# Fitting an antibody to the charged and greasy surface of PqqD

This site on coenzyme PQQ synthesis protein D (PqqD) from *Sanguibacter keddieii* posed a problem of mixed chemistry. A helix rich in arginines and acidic residues ran beside a patch of hydrophobic side chains. A binder had to cover the greasy surface while compensating any charged groups it took out of water.

The target sequence: MKYILSDSVAMTRTDYGYVILDTRKSKYFQVNAVAGEMLKLLASGRCVSDVAQSVADTYDIPGTRVLRDLEALISEALGACIIEQVSE

The starting antibody Fv: VH: EVKLVESGGGLVKPGGSLKLSCAASGFTLSSSAMSWVRQTPEKRLEWVVSIGLQGWTQYLDSVKGRFTVSRDNARNILYLQMTSLRSEDTAMYFCAREPFDFSELTYSMDVWGAGTSVTVSS VL: DVLMTQTPLSLPVSLGDQASISCRSSQTLQYSLGNSYLDWFLQKPGQSPKLLIYKVSNRASGVPDRFSGSGSGTDFTLKISRVEAEDLGVYYCFQDWTVPYTFGGGTKLEIK

Structure prediction before any mutation:
Amino acid sequence: MKYILSDSVAMTRTDYGYVILDTRKSKYFQVNAVAGEMLKLLASGRCVSDVAQSVADTYDIPGTRVLRDLEALISEALGACIIEQVSE
Amino acid sequence: EVKLVESGGGLVKPGGSLKLSCAASGFTLSSSAMSWVRQTPEKRLEWVVSIGLQGWTQYLDSVKGRFTVSRDNARNILYLQMTSLRSEDTAMYFCAREPFDFSELTYSMDVWGAGTSVTVSS
Amino acid sequence: DVLMTQTPLSLPVSLGDQASISCRSSQTLQYSLGNSYLDWFLQKPGQSPKLLIYKVSNRASGVPDRFSGSGSGTDFTLKISRVEAEDLGVYYCFQDWTVPYTFGGGTKLEIK
Repeated sequence: MKYILSDSVAMTRTDYGYVILDTRKSKYFQVNAVAGEMLKLLASGRCVSDVAQSVADTYDIPGTRVLRDLEALISEALGACIIEQVSE
Repeated sequence: EVKLVESGGGLVKPGGSLKLSCAASGFTLSSSAMSWVRQTPEKRLEWVVSIGLQGWTQYLDSVKGRFTVSRDNARNILYLQMTSLRSEDTAMYFCAREPFDFSELTYSMDVWGAGTSVTVSS
Repeated sequence: DVLMTQTPLSLPVSLGDQASISCRSSQTLQYSLGNSYLDWFLQKPGQSPKLLIYKVSNRASGVPDRFSGSGSGTDFTLKISRVEAEDLGVYYCFQDWTVPYTFGGGTKLEIK
């Protein structure tokens, strides 16, 4: 299962995380650094399991926590049109 | 008004089964993660199981293989199927909704039901 | 498992007093710098638990500003600036950082 960033969406790093701008809808979202990194890794074409492992290793944290957050993040980001699912 | 109502508790012998229901109103059950939490007679709170939007579940180890969480989105009901019940499963069982805030990667059990009582006794 | 230790177990107060409740976790509860995944609940007599504070210091909807939460690392505090009768009950801290998610043992706030 693969995802891409929607073509109208741009992400910019900030001091405390990321700002996500939807240029077509003139909307923005603020997310923390971990959420932003998850979105960037997903949008780079990595599968969910690889993203989860990368985040767990980077932060030295429980894999179960990462998987729970990633599942919820994907659901919310799809609903907000920040990412799109790509057919295999 | 967001509301959760549990039912299906009762008295059961060790080794028995019960199926708890949690009827949700004022929100769509499929739009939120949900949890079951129990309170023992000693008033200790113990998380039992969580279920995510896409059906991902995590169980307390002592209930794995015995308890199954599920939901019927058409009826807006969350279930907890309990089997092989033990005396230590005696508790008041609450369901709670856990909305997710993706900006902070945060869940919180913001609405709880009133609970349904389960007693496992010979 | 993450052990959540609350002190005191019982906190007798007079109405109008300031109250302070401590919760200590056996490990840190966060991805990085920022607030920990530590919540506070109040259970009034005969009621189900109610969310009071989430992620250390954020008041849930409808919670009066006399309630405040603070802490970092493994040490967390709930304060009530002026105790009212409706504040009486049992306070629980809770972590949902790592499985199994765990509650503290509770602190009973009661009248002297």

All structures and binding outcomes here were computed, not measured. Each mutant was built on and compared with the best design so far, called the template. Numbering is sequential along each chain. Binder residues are marked heavy-chain or light-chain, and unmarked ones belong to the target.

## Heavy-chain Leu105Gly

Heavy-chain Leu105, in CDR-H3, rested against Val34, Ala35 and Met38, and its backbone hydrogen-bonded to Arg65. The glycine form was predicted to perform far worse than the template. Glycine only grazed Asn32, and nearby heavy-chain Ser103 lost its hold on Val31 and Asn32. Removing the side chain probably both uncovered the hydrophobic patch and loosened the loop.

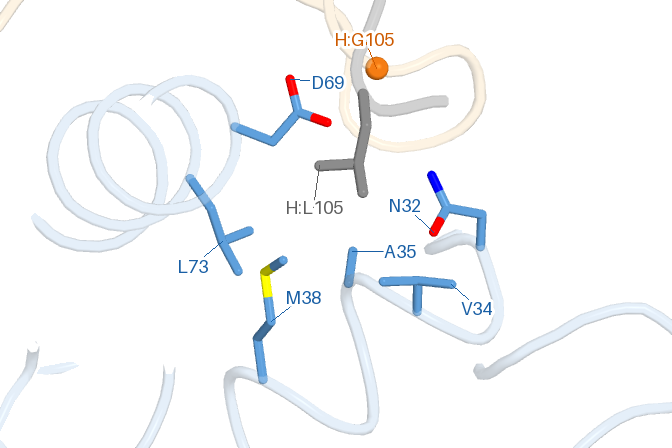
Heavy-chain Leu105Gly, with the old residue gray, the new one orange, and target residues including Val34, Ala35 and Met38 blue. These views use one predicted model apiece and draw its polar contacts as dashes; the text goes by what most predictions agree on, which may be fewer bonds.

## Heavy-chain Leu105Ser

Serine next replaced the same leucine on that patch. For predicted binding, this was strongly detrimental. Serine hydrogen-bonded to Asn32, but heavy-chain Ser103 and heavy-chain Glu104 lost their backbone bonds to that residue. A small polar group apparently could not stand in for leucine's packing.

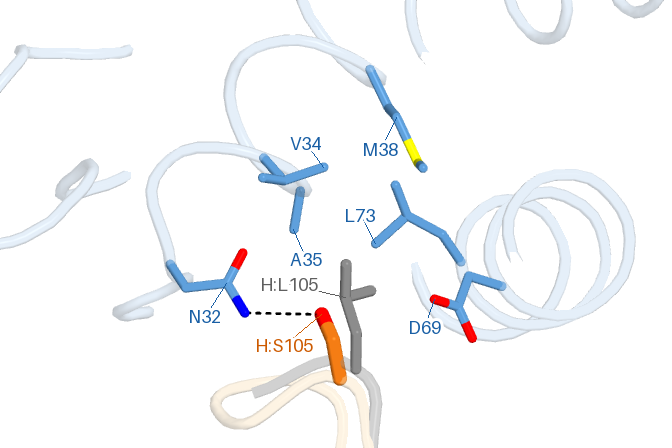
Heavy-chain Leu105Ser beside target Asn32, Val34, Ala35 and Met38.

## Heavy-chain Trp56Tyr + heavy-chain Leu105Met

Here the leucine became methionine, while tyrosine replaced a CDR-H2 tryptophan that lay on Arg68 and bonded to Glu71 through its backbone. The computed verdict was a probable impairment. Tyrosine kept those contacts and added packing against Leu67 and Glu71. Methionine touched Ala35, Met38 and Asp69 but lost Val34 and Arg65. Its unbranched shape may have fitted less well, though either replacement could have been responsible.

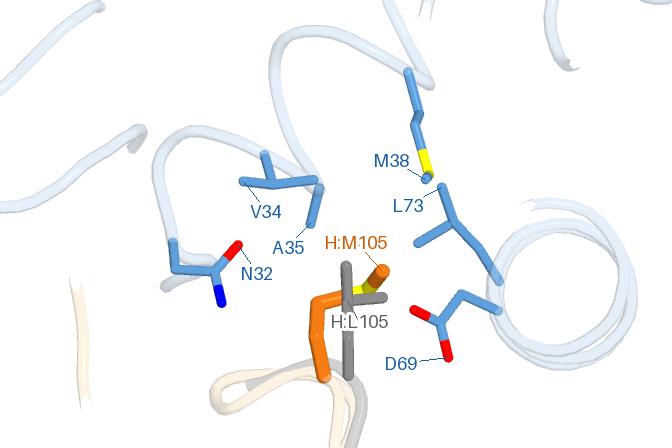
Heavy-chain Leu105Met beside target Val34, Ala35, Met38 and Asp69.

## Heavy-chain Phe100Leu + heavy-chain Ser103Asn

In CDR-H3, the phenylalanine covered Ala72 and Leu73, while the serine touched Val31 and paired backbones with Asn32. Carrying both replacements, the binder was essentially unchanged in predicted binding. Leucine retained only Ala72, and asparagine merely brushed Asn32. New CDR-H2 contacts with Glu71, Ile74 and Ser75 may have offset the losses.

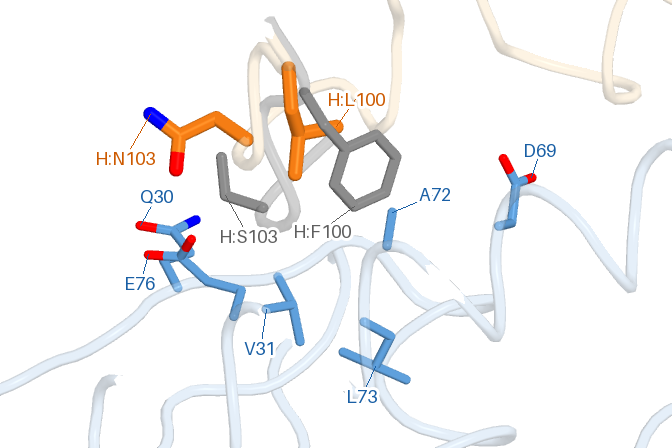
Heavy-chain Phe100Leu + heavy-chain Ser103Asn near target Val31, Ala72 and Leu73.

## Heavy-chain Leu105His

Histidine took the place of the leucine on Val34, Ala35 and Met38. With it, the binder was expected to grip the target far worse. The mutant could not be placed reliably, so its contacts offered no explanation, although a rigid, polar ring would plausibly suit this patch poorly.

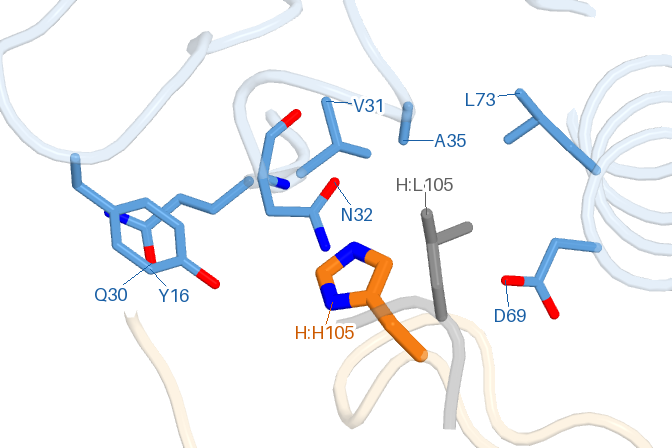
Heavy-chain Leu105His with target Val31, Asn32, Ala35 and Asp69.

## Light-chain Asp96Tyr

This CDR-L3 aspartate formed a salt bridge with Arg68 and a backbone hydrogen bond to Arg65. Modelled binding with tyrosine worsened. The backbone bond survived but the salt bridge did not, suggesting that a negative charge was useful beside these arginines.

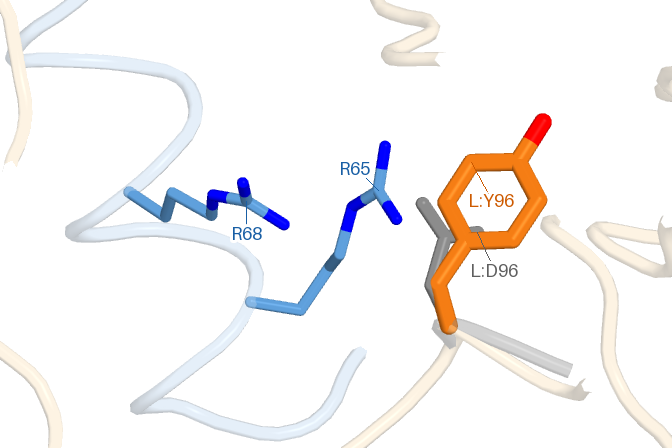
Light-chain Asp96Tyr beside target Arg65 and Arg68.

## Heavy-chain Leu53Gln + light-chain Trp97Phe

The CDR-H2 leucine only skimmed Glu71 and Ser75, while the CDR-L3 tryptophan leaned on Ile61 and Arg65. The double mutant was predicted to perform better than the template, and both replacements were carried forward.

Glutamine hydrogen-bonded to Glu76, phenylalanine settled against Pro62, and heavy-chain Gly55 gained a backbone bond to Glu71. Trading an underused hydrophobic group for a hydrogen-bond donor made chemical sense beside an acidic helix, but neither replacement was tested alone.

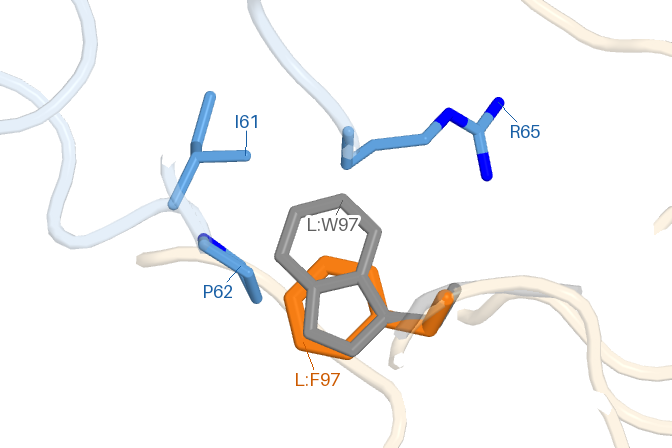
Light-chain Trp97Phe near target Ile61, Pro62 and Arg65.

## Light-chain Asp96Glu + light-chain Tyr101Glu

In the new template, the aspartate's salt bridge went to Arg65, and the CDR-L3 tyrosine both packed against and hydrogen-bonded to Arg68. For computed binding, the glutamate pair was severely detrimental. Light-chain Glu101 formed a salt bridge with Arg68, but the aromatic packing and the Arg65 bridge disappeared, along with some CDR-H2 backbone bonds to Glu71. Extra negative charge seemingly could not make up for poorer geometry.

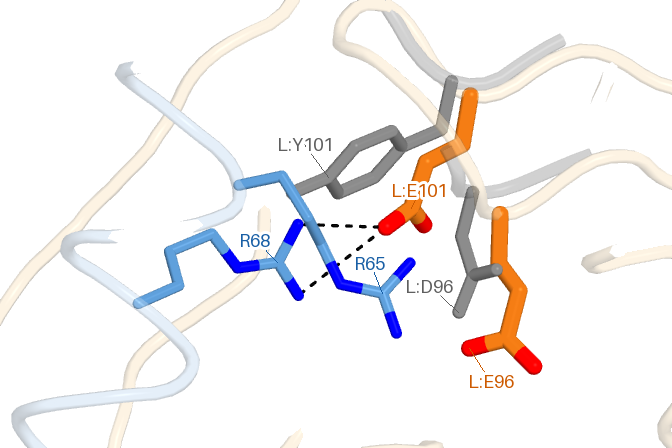
Light-chain Asp96Glu + light-chain Tyr101Glu beside target Arg65 and Arg68.

## Heavy-chain Glu104Arg + light-chain Tyr37Leu

The CDR-H3 glutamate held Asn32 through its backbone, and the CDR-L1 tyrosine lay against Arg65. The prediction for this pair was a probable impairment. Arginine preserved the backbone bond, whereas leucine scarcely reached Arg65. Lost aromatic packing or added positive charge near an arginine-bearing surface could each have contributed.

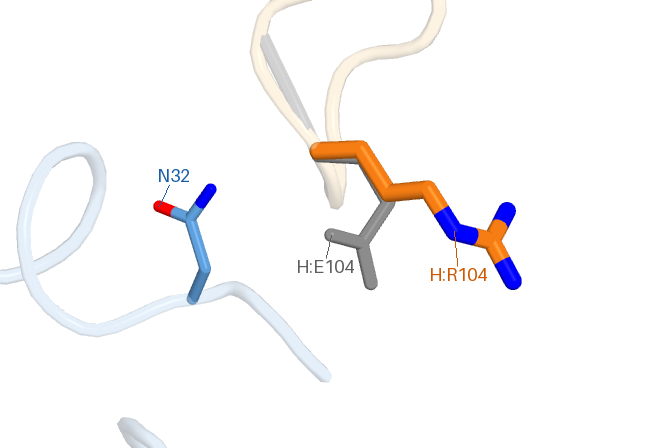
Heavy-chain Glu104Arg beside target Asn32.

## Light-chain Ser32Val

This CDR-L1 serine hydrogen-bonded to the backbone of Tyr59. Carrying valine, the binder was about level with the template in predicted binding, so serine stayed. Valine packed against Tyr59 and bonded to it backbone to backbone, which suggested that the hydroxyl was dispensable.

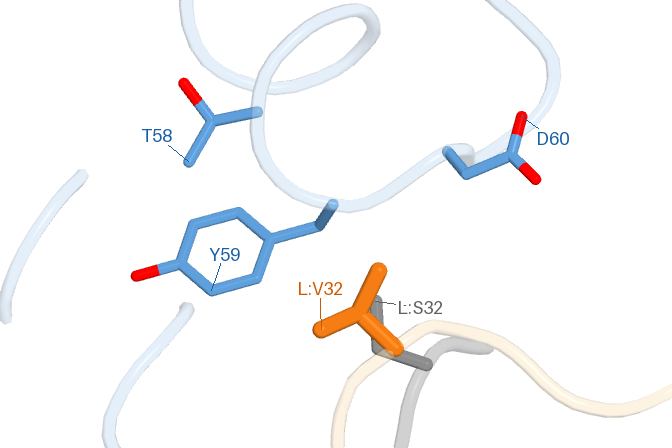
Light-chain Ser32Val near target Thr58, Tyr59 and Asp60.

## Heavy-chain Ser35Tyr + light-chain Ser32Leu

The serine bonded to Tyr59 now became leucine, and a CDR-H1 serine with no consistent target contact became tyrosine. With both, the binder was expected to grip far worse. Leucine packed against Tyr59 without the hydrogen bond, and the new tyrosine bonded to Arg68. These contacts did not explain so large a drop, though the bulky tyrosine may have crowded neighbouring loops.

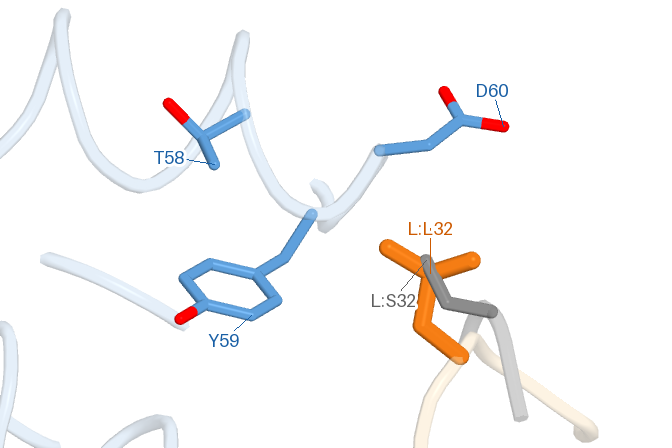
Light-chain Ser32Leu near target Thr58, Tyr59 and Asp60.

## Heavy-chain Leu105Gln + light-chain Tyr101Phe

This mutant changed the leucine on the hydrophobic patch and the tyrosine bonded to Arg68. Predicted binding worsened sharply. Glutamine touched Asn32, Val34 and Ala35 and bonded to the Ala35 backbone, but missed Met38. Phenylalanine stayed on Arg68 without the hydrogen bond. Given the earlier losses at heavy-chain position 105, the polar glutamine was the likelier cause, though it was not isolated.

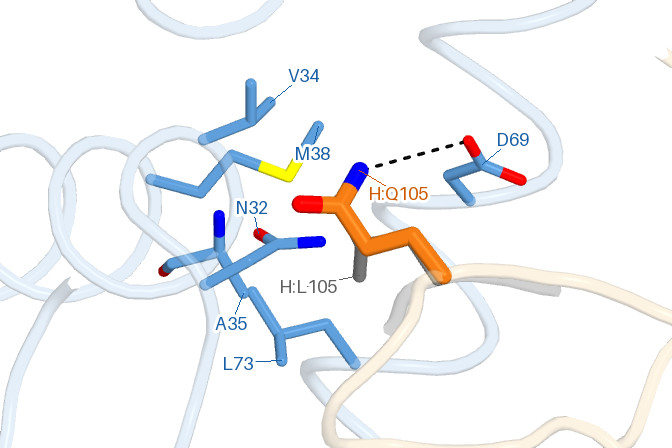
Heavy-chain Leu105Gln beside target Asn32, Val34, Ala35 and Met38.

## Heavy-chain Phe102Pro + heavy-chain Tyr107Phe

In CDR-H3, the phenylalanine contacted Val31, Glu76 and Ile82. The tyrosine lay across Arg68 and Ala72 and hydrogen-bonded to the Arg68 backbone. This form was predicted to perform on a par with the template and was not kept. Proline exchanged the old contacts for Phe29 and a backbone bond with Asn32, while heavy-chain Phe107 retained the ring's packing without its hydrogen bond.

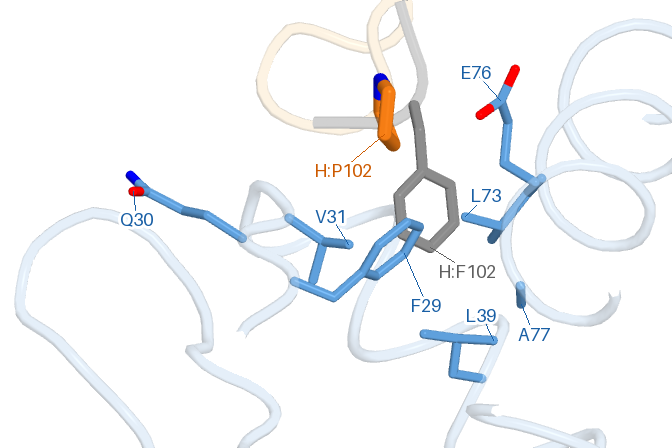
Heavy-chain Phe102Pro near target Phe29, Val31, Leu73 and Glu76.

## Heavy-chain Tyr107Phe

The tyrosine on Arg68 and Ala72 was then replaced alone. For predicted binding this was beneficial, and the mutant became the template.

The ring kept its packing. Arg68 lost its hydrogen bonds to the removed hydroxyl and to light-chain Tyr101, but gained a salt bridge with light-chain Asp96. Dropping the hydroxyl may have let the arginine settle into a better charge pairing. The result also implied that heavy-chain Phe102Pro had cancelled this benefit in the previous mutant.

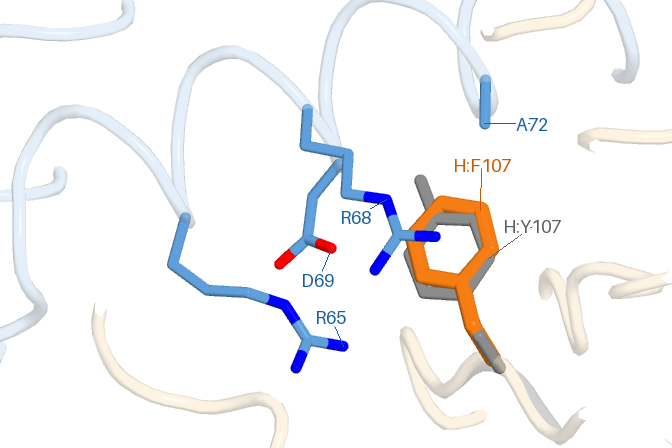
Heavy-chain Tyr107Phe beside target Arg65, Arg68, Asp69 and Ala72.

## Heavy-chain Gln54Leu + light-chain Thr98Asp

The CDR-H2 glutamine hydrogen-bonded to Glu71 and packed against it and Ser75, while the CDR-L3 threonine hardly met Pro62. The computed outcome was a probable wash, and the template stood. Leucine kept the backbone bond, lost the side-chain bond and added Ile74, while aspartate rested on Pro62. Extra packing may have balanced the lost polar contact.

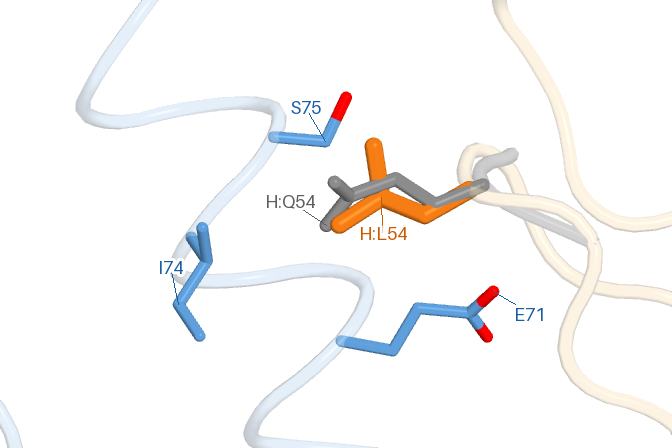
Heavy-chain Gln54Leu near target Glu71, Ile74 and Ser75.

## Heavy-chain Ala33Glu

This CDR-H1 alanine made only glancing contact with Arg68. Carrying glutamate, the binder was greatly impaired in modelled binding. The acid found no steady partner on the target, the binding pose moved, and heavy-chain packing against Arg68, Asp69 and Ser75 was reduced. There was probably too little room for a long, charged side chain.

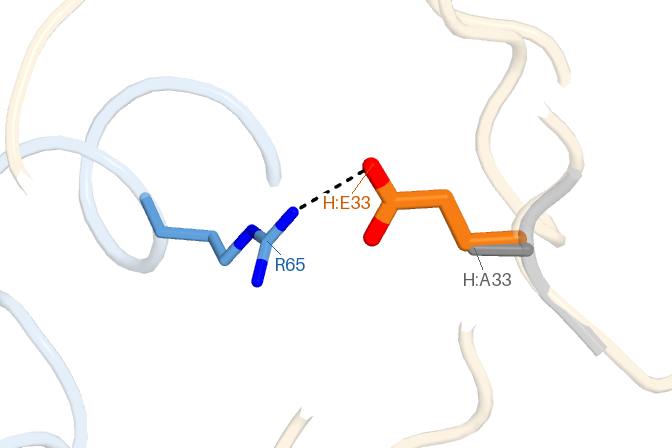
Heavy-chain Ala33Glu near target Arg65, with the old binder overlaid on the new pose.

## Heavy-chain Trp56Leu + heavy-chain Gln58Phe

In CDR-H2, the tryptophan covered Arg68 and Glu71, and the glutamine just reached Thr64. With both replaced, the binder was predicted to grip about the same, so neither change was kept. Leucine packed against Leu67 and Glu71 and preserved the backbone bond to Glu71. Phenylalanine lay on Thr64 and Arg68, perhaps taking over part of the tryptophan's role.

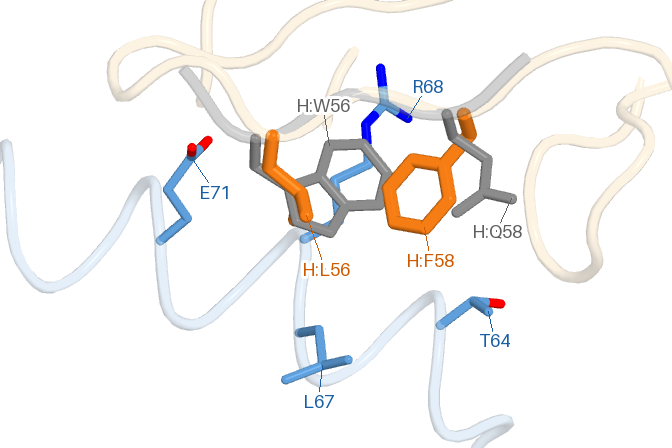
Heavy-chain Trp56Leu + heavy-chain Gln58Phe near target Thr64, Leu67, Arg68 and Glu71.

## The final design and what PqqD asked of it

The best design carried heavy-chain Leu53Gln + heavy-chain Tyr107Phe + light-chain Trp97Phe. It was predicted to bind far better than the start, with a confidently modelled interface.

Its sequence: VH: EVKLVESGGGLVKPGGSLKLSCAASGFTLSSSAMSWVRQTPEKRLEWVVSIGQQGWTQYLDSVKGRFTVSRDNARNILYLQMTSLRSEDTAMYFCAREPFDFSELTFSMDVWGAGTSVTVSS VL: DVLMTQTPLSLPVSLGDQASISCRSSQTLQYSLGNSYLDWFLQKPGQSPKLLIYKVSNRASGVPDRFSGSGSGTDFTLKISRVEAEDLGVYYCFQDFTVPYTFGGGTKLEIK

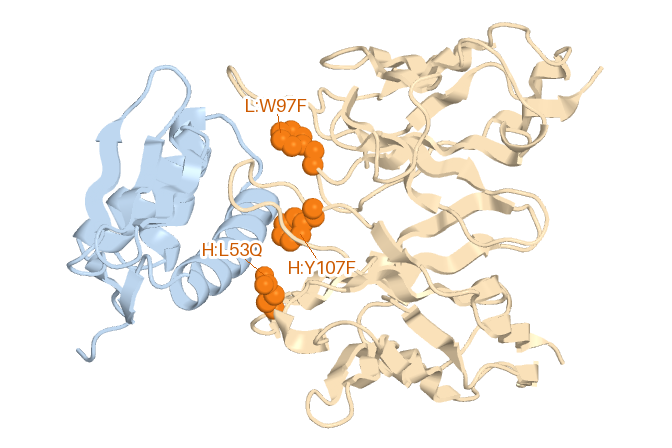
The final complex, with the target pale blue, the binder pale orange, and side chains that differ from the start as orange spheres.

Above all, the predictions favored leucine at heavy-chain 105, against Val34, Ala35 and Met38. Every mutant that replaced it fared worse. They also favored phenylalanine at heavy-chain 107, over Arg68 and Ala72, and probably at heavy-chain 102, among Val31, Leu73 and Ile82.

Around Arg65 and Arg68, the favored arrangement combined salt bridges from light-chain Asp96 and the untested heavy-chain Glu98 with aromatic packing from light-chain Tyr37 and light-chain Tyr101. CDR-H2 held Glu71 largely through its backbone and tolerated several side-chain changes. Glutamine at heavy-chain 53, reaching Glu76, was favored jointly with phenylalanine at light-chain 97, on Ile61 and Pro62.

The changes to avoid were small or polar residues at heavy-chain 105, loss of the aspartate at light-chain 96, and glutamate at heavy-chain 33, with bulk at heavy-chain 35 also suspect. An added hydrogen bond or acid was no guarantee of better predicted binding, especially when it cost close packing.